Binder design against a MaoC family dehydratase N-terminal domain-containing protein

The target is a MaoC family dehydratase N-terminal domain-containing protein from Sphaerotilaceae.

Target sequence: MTTSRDVHIGHSWPPFEVLIERGPAVAFARGLDETDPVYLDESAAKAAGLRGIAVLPTFPTAISIDRVDLIHDMLQRLQIDPARILHASQRFVHHRPMCVGDRLTGTKRIANITDRKNGALTFIDTVVEYRDLEGRPVCEDHCSLVARNT

Starting minibinder sequence: MEEVERVKVGDVTVELRRFRDDDDDLLSITVSFKDPDGIEVSAQVIFPLDDPNMPTNEQIFVFLLRRLDLKNAEEVREAVKELLRK

Predicted structure:
Amino acid sequence: MTTSRDVHIGHSWPPFEVLIERGPAVAFARGLDETDPVYLDESAAKAAGLRGIAVLPTFPTAISIDRVDLIHDMLQRLQIDPARILHASQRFVHHRPMCVGDRLTGTKRIANITDRKNGALTFIDTVVEYRDLEGRPVCEDHCSLVARNT
Amino acid sequence: MEEVERVKVGDVTVELRRFRDDDDDLLSITVSFKDPDGIEVSAQVIFPLDDPNMPTNEQIFVFLLRRLDLKNAEEVREAVKELLRK
């Protein structure tokens, strides 16, 4: 199945709200064997001068896992079999710290679609931008997936 | 002016980059490799150098290594530790 690349570039999903909750943030840190109390305990984080428990810089991937519906919707729109998808890259750009208790607005869009190897491979680049309630950038989650068309 | 340090572990490249963008001093850590078809597979984290929430080397690379599903993940982890030690 061949996917047309250009009709879907720029597609965006409605904004979504994210509350950085303690449970998921601490579970993510514990799953990575984190022992620094600023990632695990509110009192320790506040004693260190933070407004709440800090999240690890790769934590936005846990937010993306909660929104797997957006990935499935994207693949359906592109007429891509999920079994043919390979992750090529993930890039997180942090502008401001994330802490438990933060409320953010996330927006996802298809940033680019590129065919390579005479159409044997299709790269799908997406961006999720997280902003605080004042509209200030907090984090960008850039993802590139590769679909095999053969 | 940016500083770039690279090391290879088998086919995997680990790059640590310190650079300035506008008035921000940034740190970038990238783990990448090319598969047999020439596709670059990578994971990267970029954040301010003065971020008080800067993770330890291990936390960055456990996530990056799991994302890339590397067979030599432990060797890559050790290489990253050496890079960050300077």

All structures and binding effects described here are computational predictions, with no experimental measurements behind them.

Binding under S42P/A43V/V45A is predicted to be impaired. The variant has no reliable docked structure. In the starting design, binder Ser42 lies in the fourth strand and forms backbone hydrogen bonds with target Ala88 and Gln90, while binder Ala43 and Val45 only graze the target. Proline lacks an amide hydrogen and probably breaks this strand pairing, though its effect is not isolated.

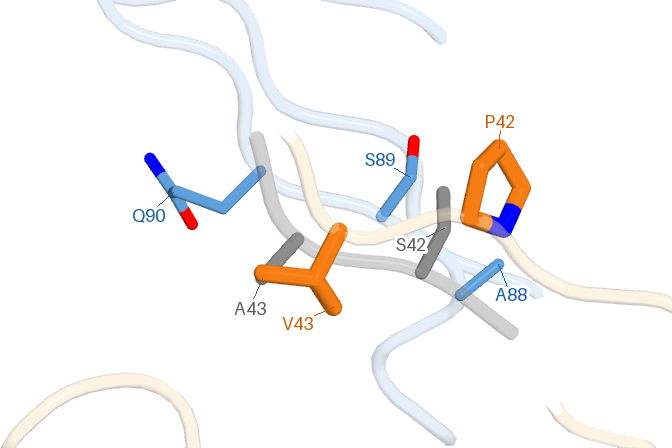
S42P/A43V laid onto the earlier design's pose beside target Ala88, Ser89 and Gln90, with old side chains gray, new ones orange and target residues blue. Dashes in these pictures mark polar contacts in a single prediction; only those that persist from model to model count as bonds in the text.

Introducing V41I/S42T/Q44M is expected to leave binding about the same. Binder Thr42 and Met44 keep the backbone bonds to target Ala88, Gln90 and Phe92, which suggests that the pairing tolerates different side chains. Binder Ile41 gains contact with target Ala88, while a binder loop loses its hydrogen bonds to target Tyr39. The starting design stays in the lead.

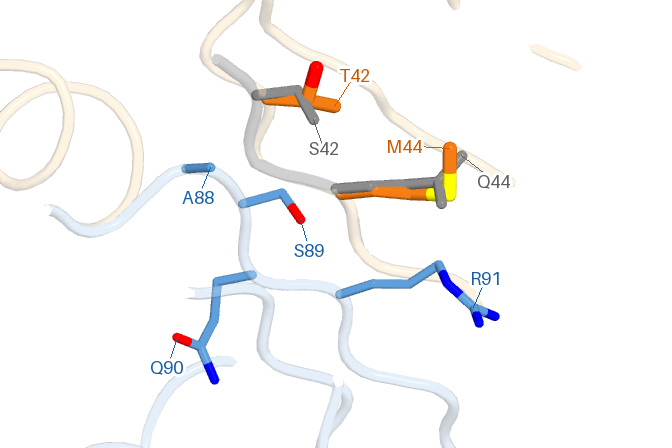
Q44M and S42T beside target Ala88, Ser89, Gln90 and Arg91.

Against that baseline, F63W raises predicted affinity. Phe63, in the binder's first helix, rests against target Thr58, Thr61 and Phe92. Tryptophan keeps Thr61 and reaches target Phe28 and Leu32, so the larger ring plausibly covers this hydrophobic patch better. The variant becomes the current lead.

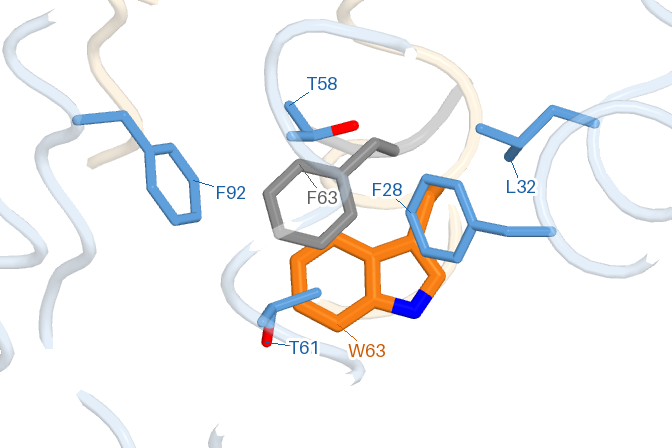
F63W among target Phe28, Leu32, Thr58, Thr61 and Phe92.

Binding under E40D/S42W/P48D is predicted to be severely impaired. No dependable pose emerges. Binder Glu40 and Pro48 had made only glancing contacts on either side of the paired stretch. A bulky tryptophan at binder position 42 may crowd the pairing, and aspartate is a poor strand former, but the causes cannot be separated. The edits are dropped.

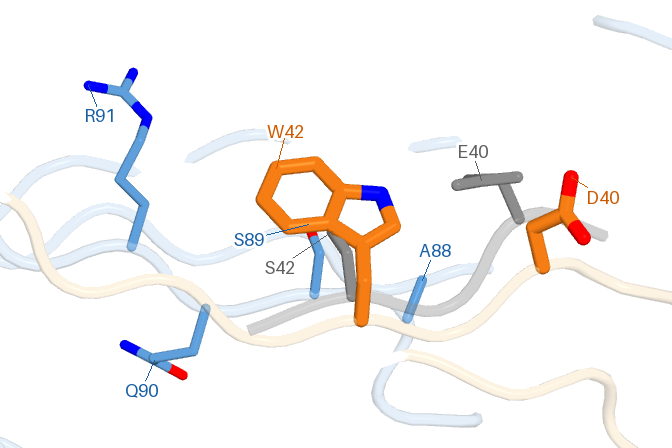
S42W and E40D near target Ala88, Ser89, Gln90 and Arg91.

Introducing L26W/Q44S/N53R raises predicted binding. In the binder's loop, Asn53 touched target Leu50 and Pro97. The longer arginine lies against target Tyr39, Ala54 and Pro97 and hydrogen bonds to the backbone of target Val55, apparently using both its aliphatic stem and its polar tip. Binder Trp26, in the third strand, adds contact with target His95, and binder Ser44 keeps the strand pairing with less contact to target Arg91. All three edits are carried forward, with the credit undivided.

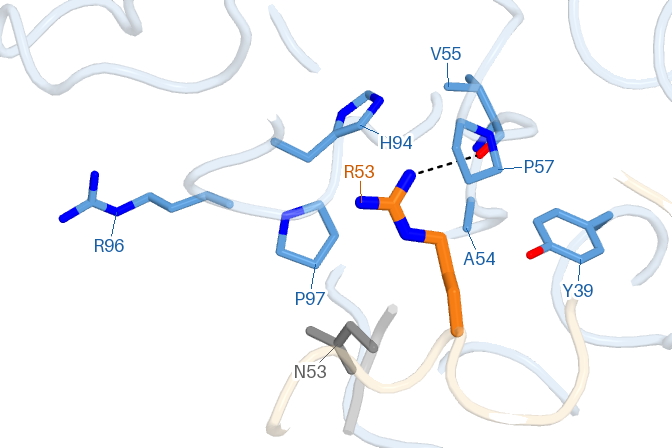
N53R, with the old binder laid onto the new pose, near target Tyr39, Ala54, Val55 and Pro97.

Relative to the current lead, S42E/R53N/V62Y lowers predicted affinity. Reverting binder position 53 trades arginine's broad contacts for a backbone hydrogen bond to target Tyr39, and binder Trp26 loses target His95. Binder Glu42 still pairs, and binder Tyr62 gains contact with target Leu32. The result fits a useful role for arginine without proving it, and the lead is unchanged.

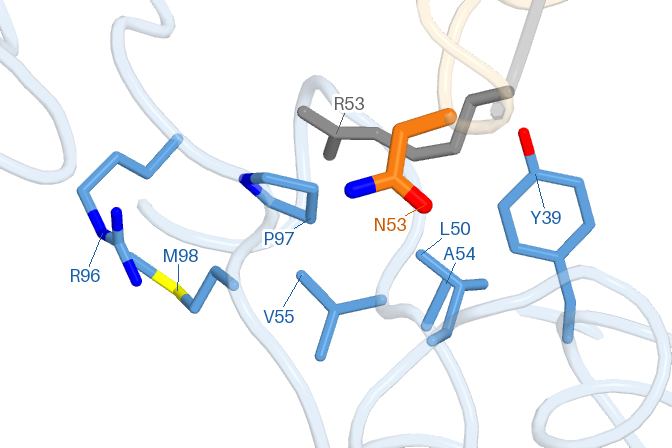
R53N near target Tyr39, Leu50, Ala54, Val55 and Pro97.

Binding under S42R/I46L/Q59R is predicted to be weakened. Binder Arg42 and Leu46 retain the contacts of the residues they replace. The visible change is in the binder's first helix, where Gln59 lay against target Glu34 and arginine merely brushes target Asp33. A positive charge near these acidic residues yields no salt bridge, and the variant is set aside.

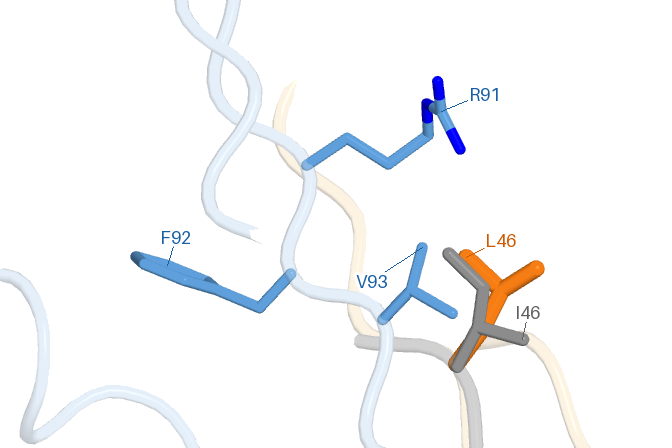
I46L beside target Arg91, Phe92 and Val93.

Introducing V41K/I60D is expected to strengthen binding. Binder Ile60, in the first helix, touched target Pro57. Aspartate contacts target Leu56 and Thr58 and hydrogen bonds to both the backbone and side chain of Thr58, suggesting that this spot rewards an acceptor more than hydrophobic bulk. Binder Lys41 settles against target Ala88, and binder Leu64 and Leu68 gain contact with target Gln90 and His87, respectively. The pair enters the current lead.

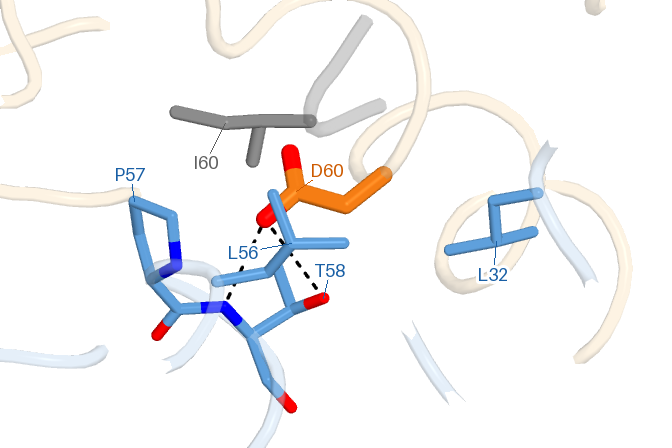
I60D near target Leu32, Leu56, Pro57 and Thr58.

With this lead as the baseline, D50G/Q59N/W63F keeps predicted affinity roughly level. Binder Asn59 gains a hydrogen bond to the backbone of target Leu32, and binder Phe63 now reaches the same target residues as tryptophan did. Binder loop position 50 has no lasting contact in either form. Elsewhere, binder Arg53 loses its bond to target Val55, so gains and losses may cancel. The edits are not kept.

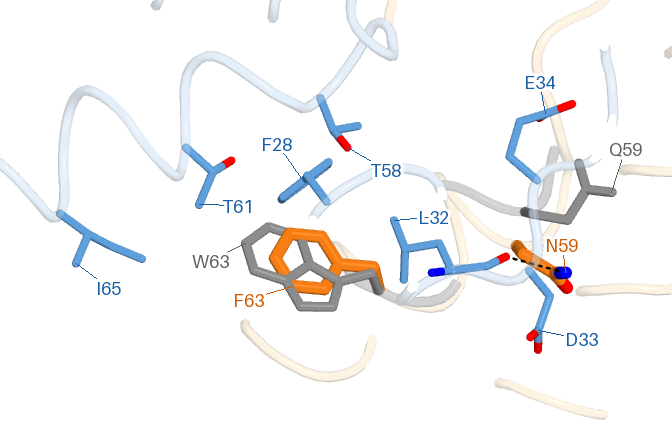
W63F and Q59N near target Phe28, Leu32, Glu34, Thr58 and Thr61.

Binding under N57L/Q59N/W63F is predicted to be improved. Binder Asn59 again bonds to target Leu32, and binder Phe63 adds target Thr58 to Phe28, Leu32 and Thr61. Binder Leu57, early in the first helix, touches target Pro57 as asparagine did, but its nonpolar side chain may suit the proline ring better. Comparison with the previous variant points to a benefit from binder Leu57, from retaining binder Asp50, or both. This becomes the current lead.

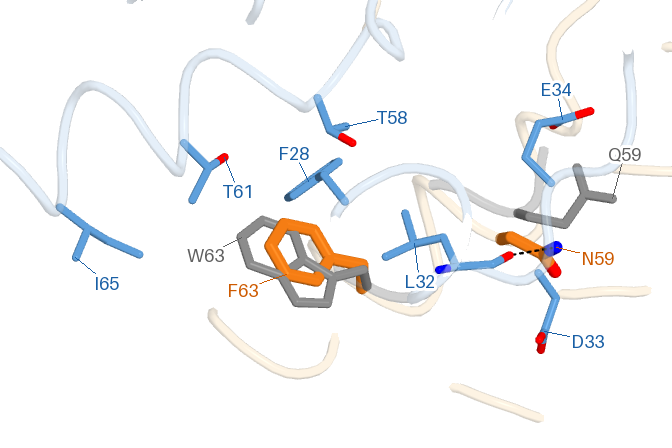
W63F and Q59N near target Phe28, Leu32, Glu34, Thr58 and Thr61.

Introducing F63M lowers predicted binding. Methionine still reaches target Phe28, Leu32 and Thr61 but loses Thr58, and binder Asp60 loses its bond to the Thr58 backbone. Since both phenylalanine and tryptophan have served here, the likely explanation is that a rigid aromatic ring fills the site better than a flexible chain. Binder Phe63 stays.

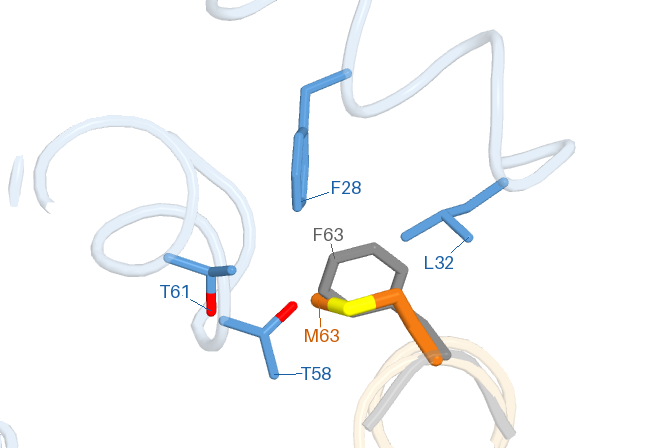
F63M among target Phe28, Leu32, Thr58 and Thr61.

Compared with the current lead, I39L holds predicted affinity near baseline. Near the start of the binder's fourth strand, either side chain rests on target Phe123 and Val146. This hydrophobic patch seems indifferent to where the side chain branches, and isoleucine is retained.

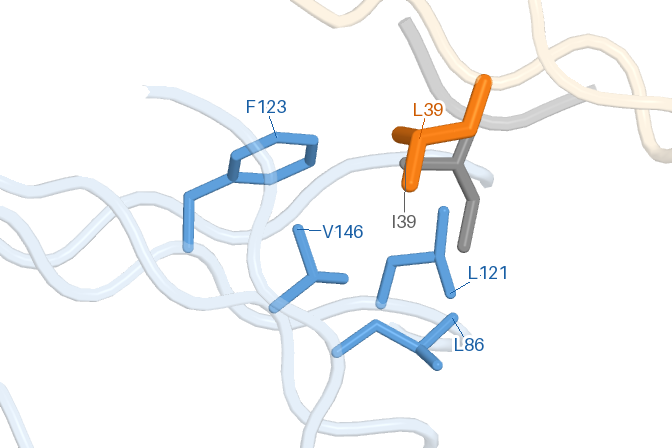
I39L near target Leu86, Leu121, Phe123 and Val146.

Binding under E40F/K41L is predicted to be sharply reduced. The local contacts do not explain it: binder position 40 still skims target Ala88, and position 41 still lies against it. The losses appear farther away, where binder Ser44 leaves target Arg91, binder Asn59 loses its bond to target Leu32, and binder Phe63 leaves target Thr58. Neither edit is kept.

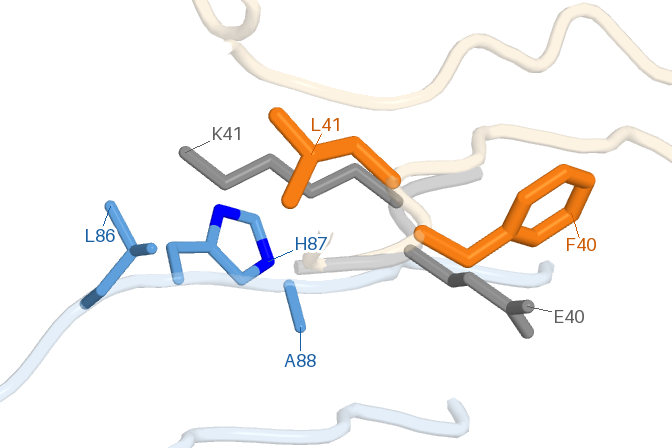
K41L and E40F beside target Leu86, His87 and Ala88.

Introducing S42T/V45I/F47L is expected to increase binding. All three edits lie in the binder's fourth strand. Thr42 preserves the backbone pairing, Ile45 makes firmer contact with target Pro57 than valine did, and Leu47 stays marginal to target His94. Binder Asp37 gains contact with target Arg148, and binder Asn59 switches its hydrogen bond to target Glu34. Threonine's strand preference and isoleucine's extra bulk may both help, although S42T also appeared in an earlier neutral variant. The set passes into the current lead.

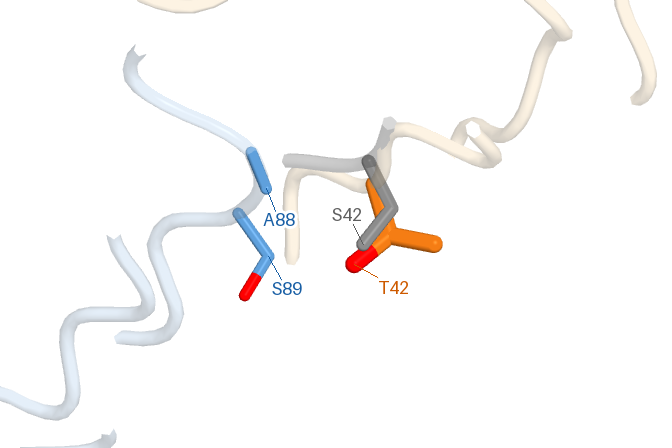
S42T beside target Ala88 and Ser89.

Against this lead, K41H/T56N/F63M greatly lowers predicted affinity. Binder Thr56, in the loop before the first helix, touched target Asp36 and hydrogen bonded to target Tyr39, and asparagine keeps neither interaction firmly. Binder Met63 holds only target Phe28, echoing its earlier weakness. Binder His41 adds hydrogen bonds to the backbone of target His87 and Ala88, but these apparently cannot offset the losses. The variant is discarded.

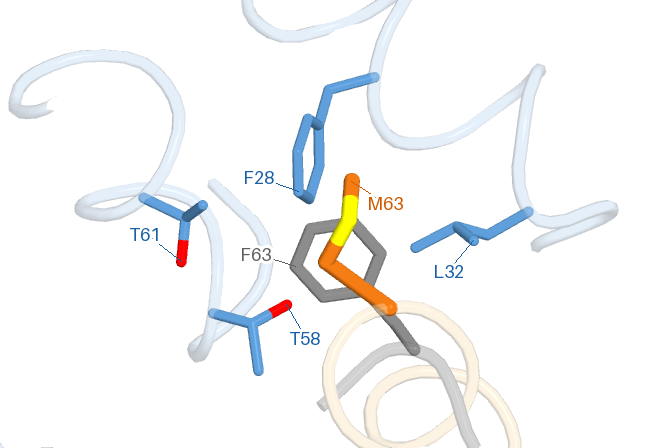
F63M among target Phe28, Leu32, Thr58 and Thr61.

Binding under V7A/I46V is predicted to be largely preserved. Binder position 7, in the first strand, makes no sustained contact. Binder Val46 gives up target Arg91 but keeps target Val93 and the backbone bonds to Phe92 and His94, which seem to matter more. The current lead stands.

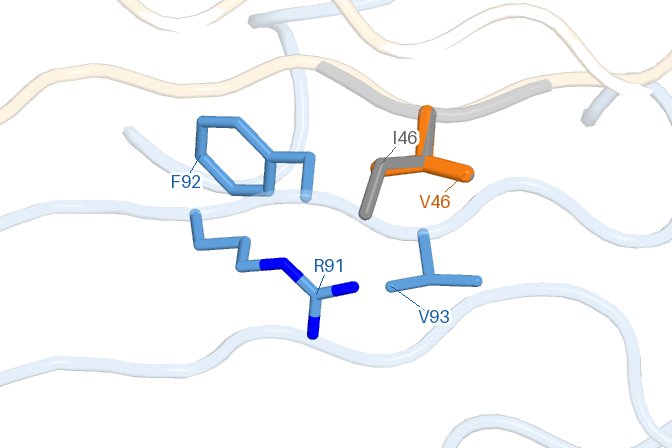
I46V beside target Arg91, Phe92 and Val93.

Introducing P48I lowers predicted binding substantially. Binder Pro48, late in the fourth strand, only grazed target His94 and His95. Isoleucine adds backbone bonding to His94 and lies against His95, but the pose shifts: binder Pro52 leaves target Leu50, and binder Arg53 leaves target Tyr39 and Ala54. Proline probably shapes the strand's exit so that the following loop can dock, an idea consistent with the earlier variant containing P48D. Proline stays.

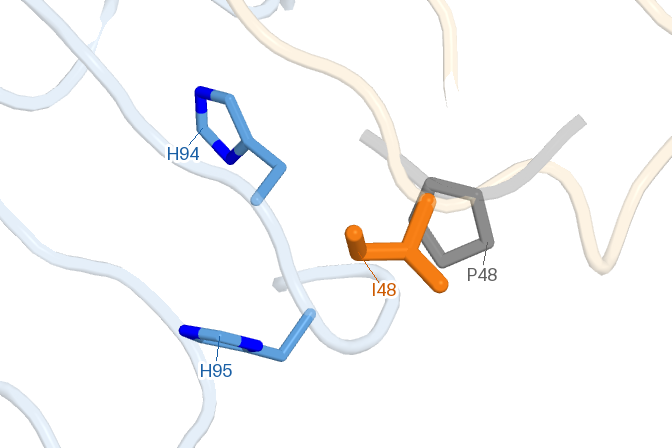
P48I beside target His94 and His95.

Relative to the current lead, V4I/D24V/R85K leaves predicted affinity about level. These positions, in the binder's first strand, third strand and second helix, have no persistent target contact before or after. Binder Thr56 picks up target Glu34 without evident benefit, and the lead is kept.

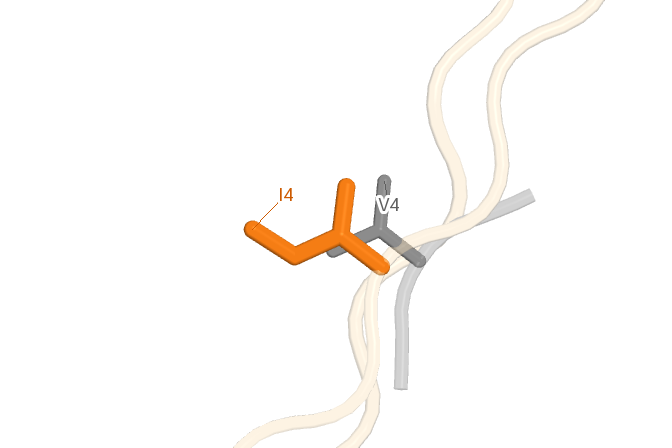
V4I, with no target residue close enough to be drawn.

Binding under V4I/I39L/I46V is predicted to be essentially unchanged. Binder Ile4 remains off the interface, Leu39 trades target Leu121 for Val146 while keeping Phe123, and Val46 again preserves the strand pairing. Binder Asp37, Leu64 and Leu68 lose contacts at little apparent cost. The edits are not adopted.

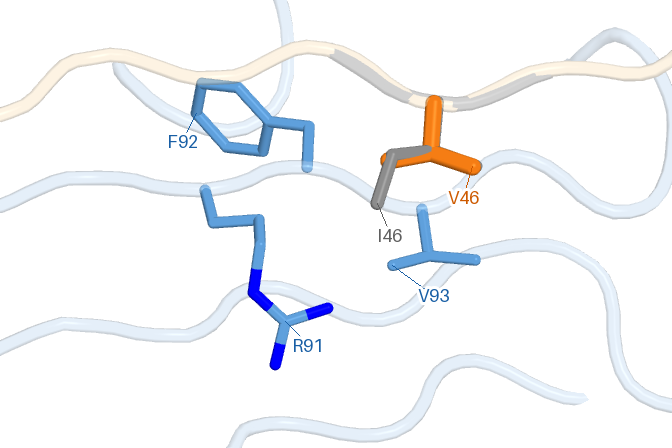
I46V beside target Arg91, Phe92 and Val93.

The best design overall is the lead established by S42T/V45I/F47L, with a confidently modelled interface and much stronger predicted binding than the start. Its net edits are L26W/V41K/S42T/Q44S/V45I/F47L/N53R/N57L/Q59N/I60D, with binder position 63 back at phenylalanine.

Final sequence: MEEVERVKVGDVTVELRRFRDDDDDWLSITVSFKDPDGIEKTASIILPLDDPRMPTLENDFVFLLRRLDLKNAEEVREAVKELLRK

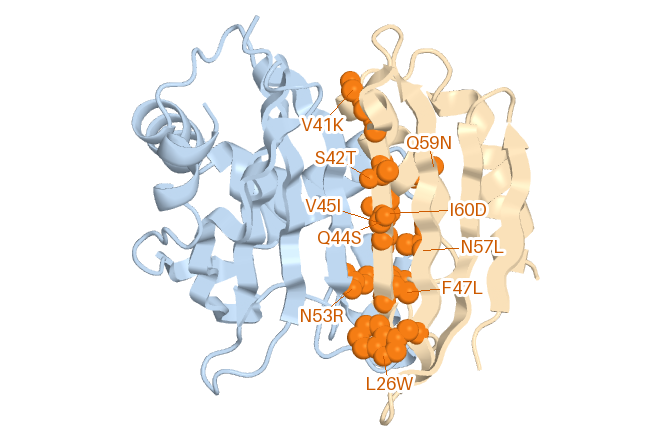
The final complex, with the target pale blue, the binder pale orange and side chains that differ from the start as orange spheres.

The predictions favor a binder that pairs a strand with the target's Ala88 to His94 stretch through the backbone of binder positions 42, 44 and 46. Serine or threonine suits 42, serine serves at 44, and isoleucine or valine suits 46. Around this pairing, the favored designs put isoleucine or leucine at binder 39 against target Phe123, Lys41 against target Ala88, and Trp26 against target His95. The final model also has a salt bridge from binder Asp37 to target Arg148.

On the binder's first helix, the predictions favor an aromatic ring at 63 against target Phe28, Leu32 and Thr61, and an aspartate at 60 bonding to target Thr58. Binder Asn59 bonds to target Glu34, while binder Leu57 and the strand's Ile45 cover target Pro57. In the connecting loop, binder Arg53 spans target Tyr39, Ala54 and Pro97, and binder Thr56 bonds to Tyr39. Most of these preferences come from combined edits and are less certain than those at binder positions 48 and 63.

The predictions argue most directly against methionine at binder 63 and against replacing binder Pro48 with isoleucine. They also discourage, in the combinations tried, proline or tryptophan at binder 42, the pair E40F/K41L, and the loss of binder Arg53 or Thr56. A new local contact is unlikely to pay if it unseats the loop or the helix.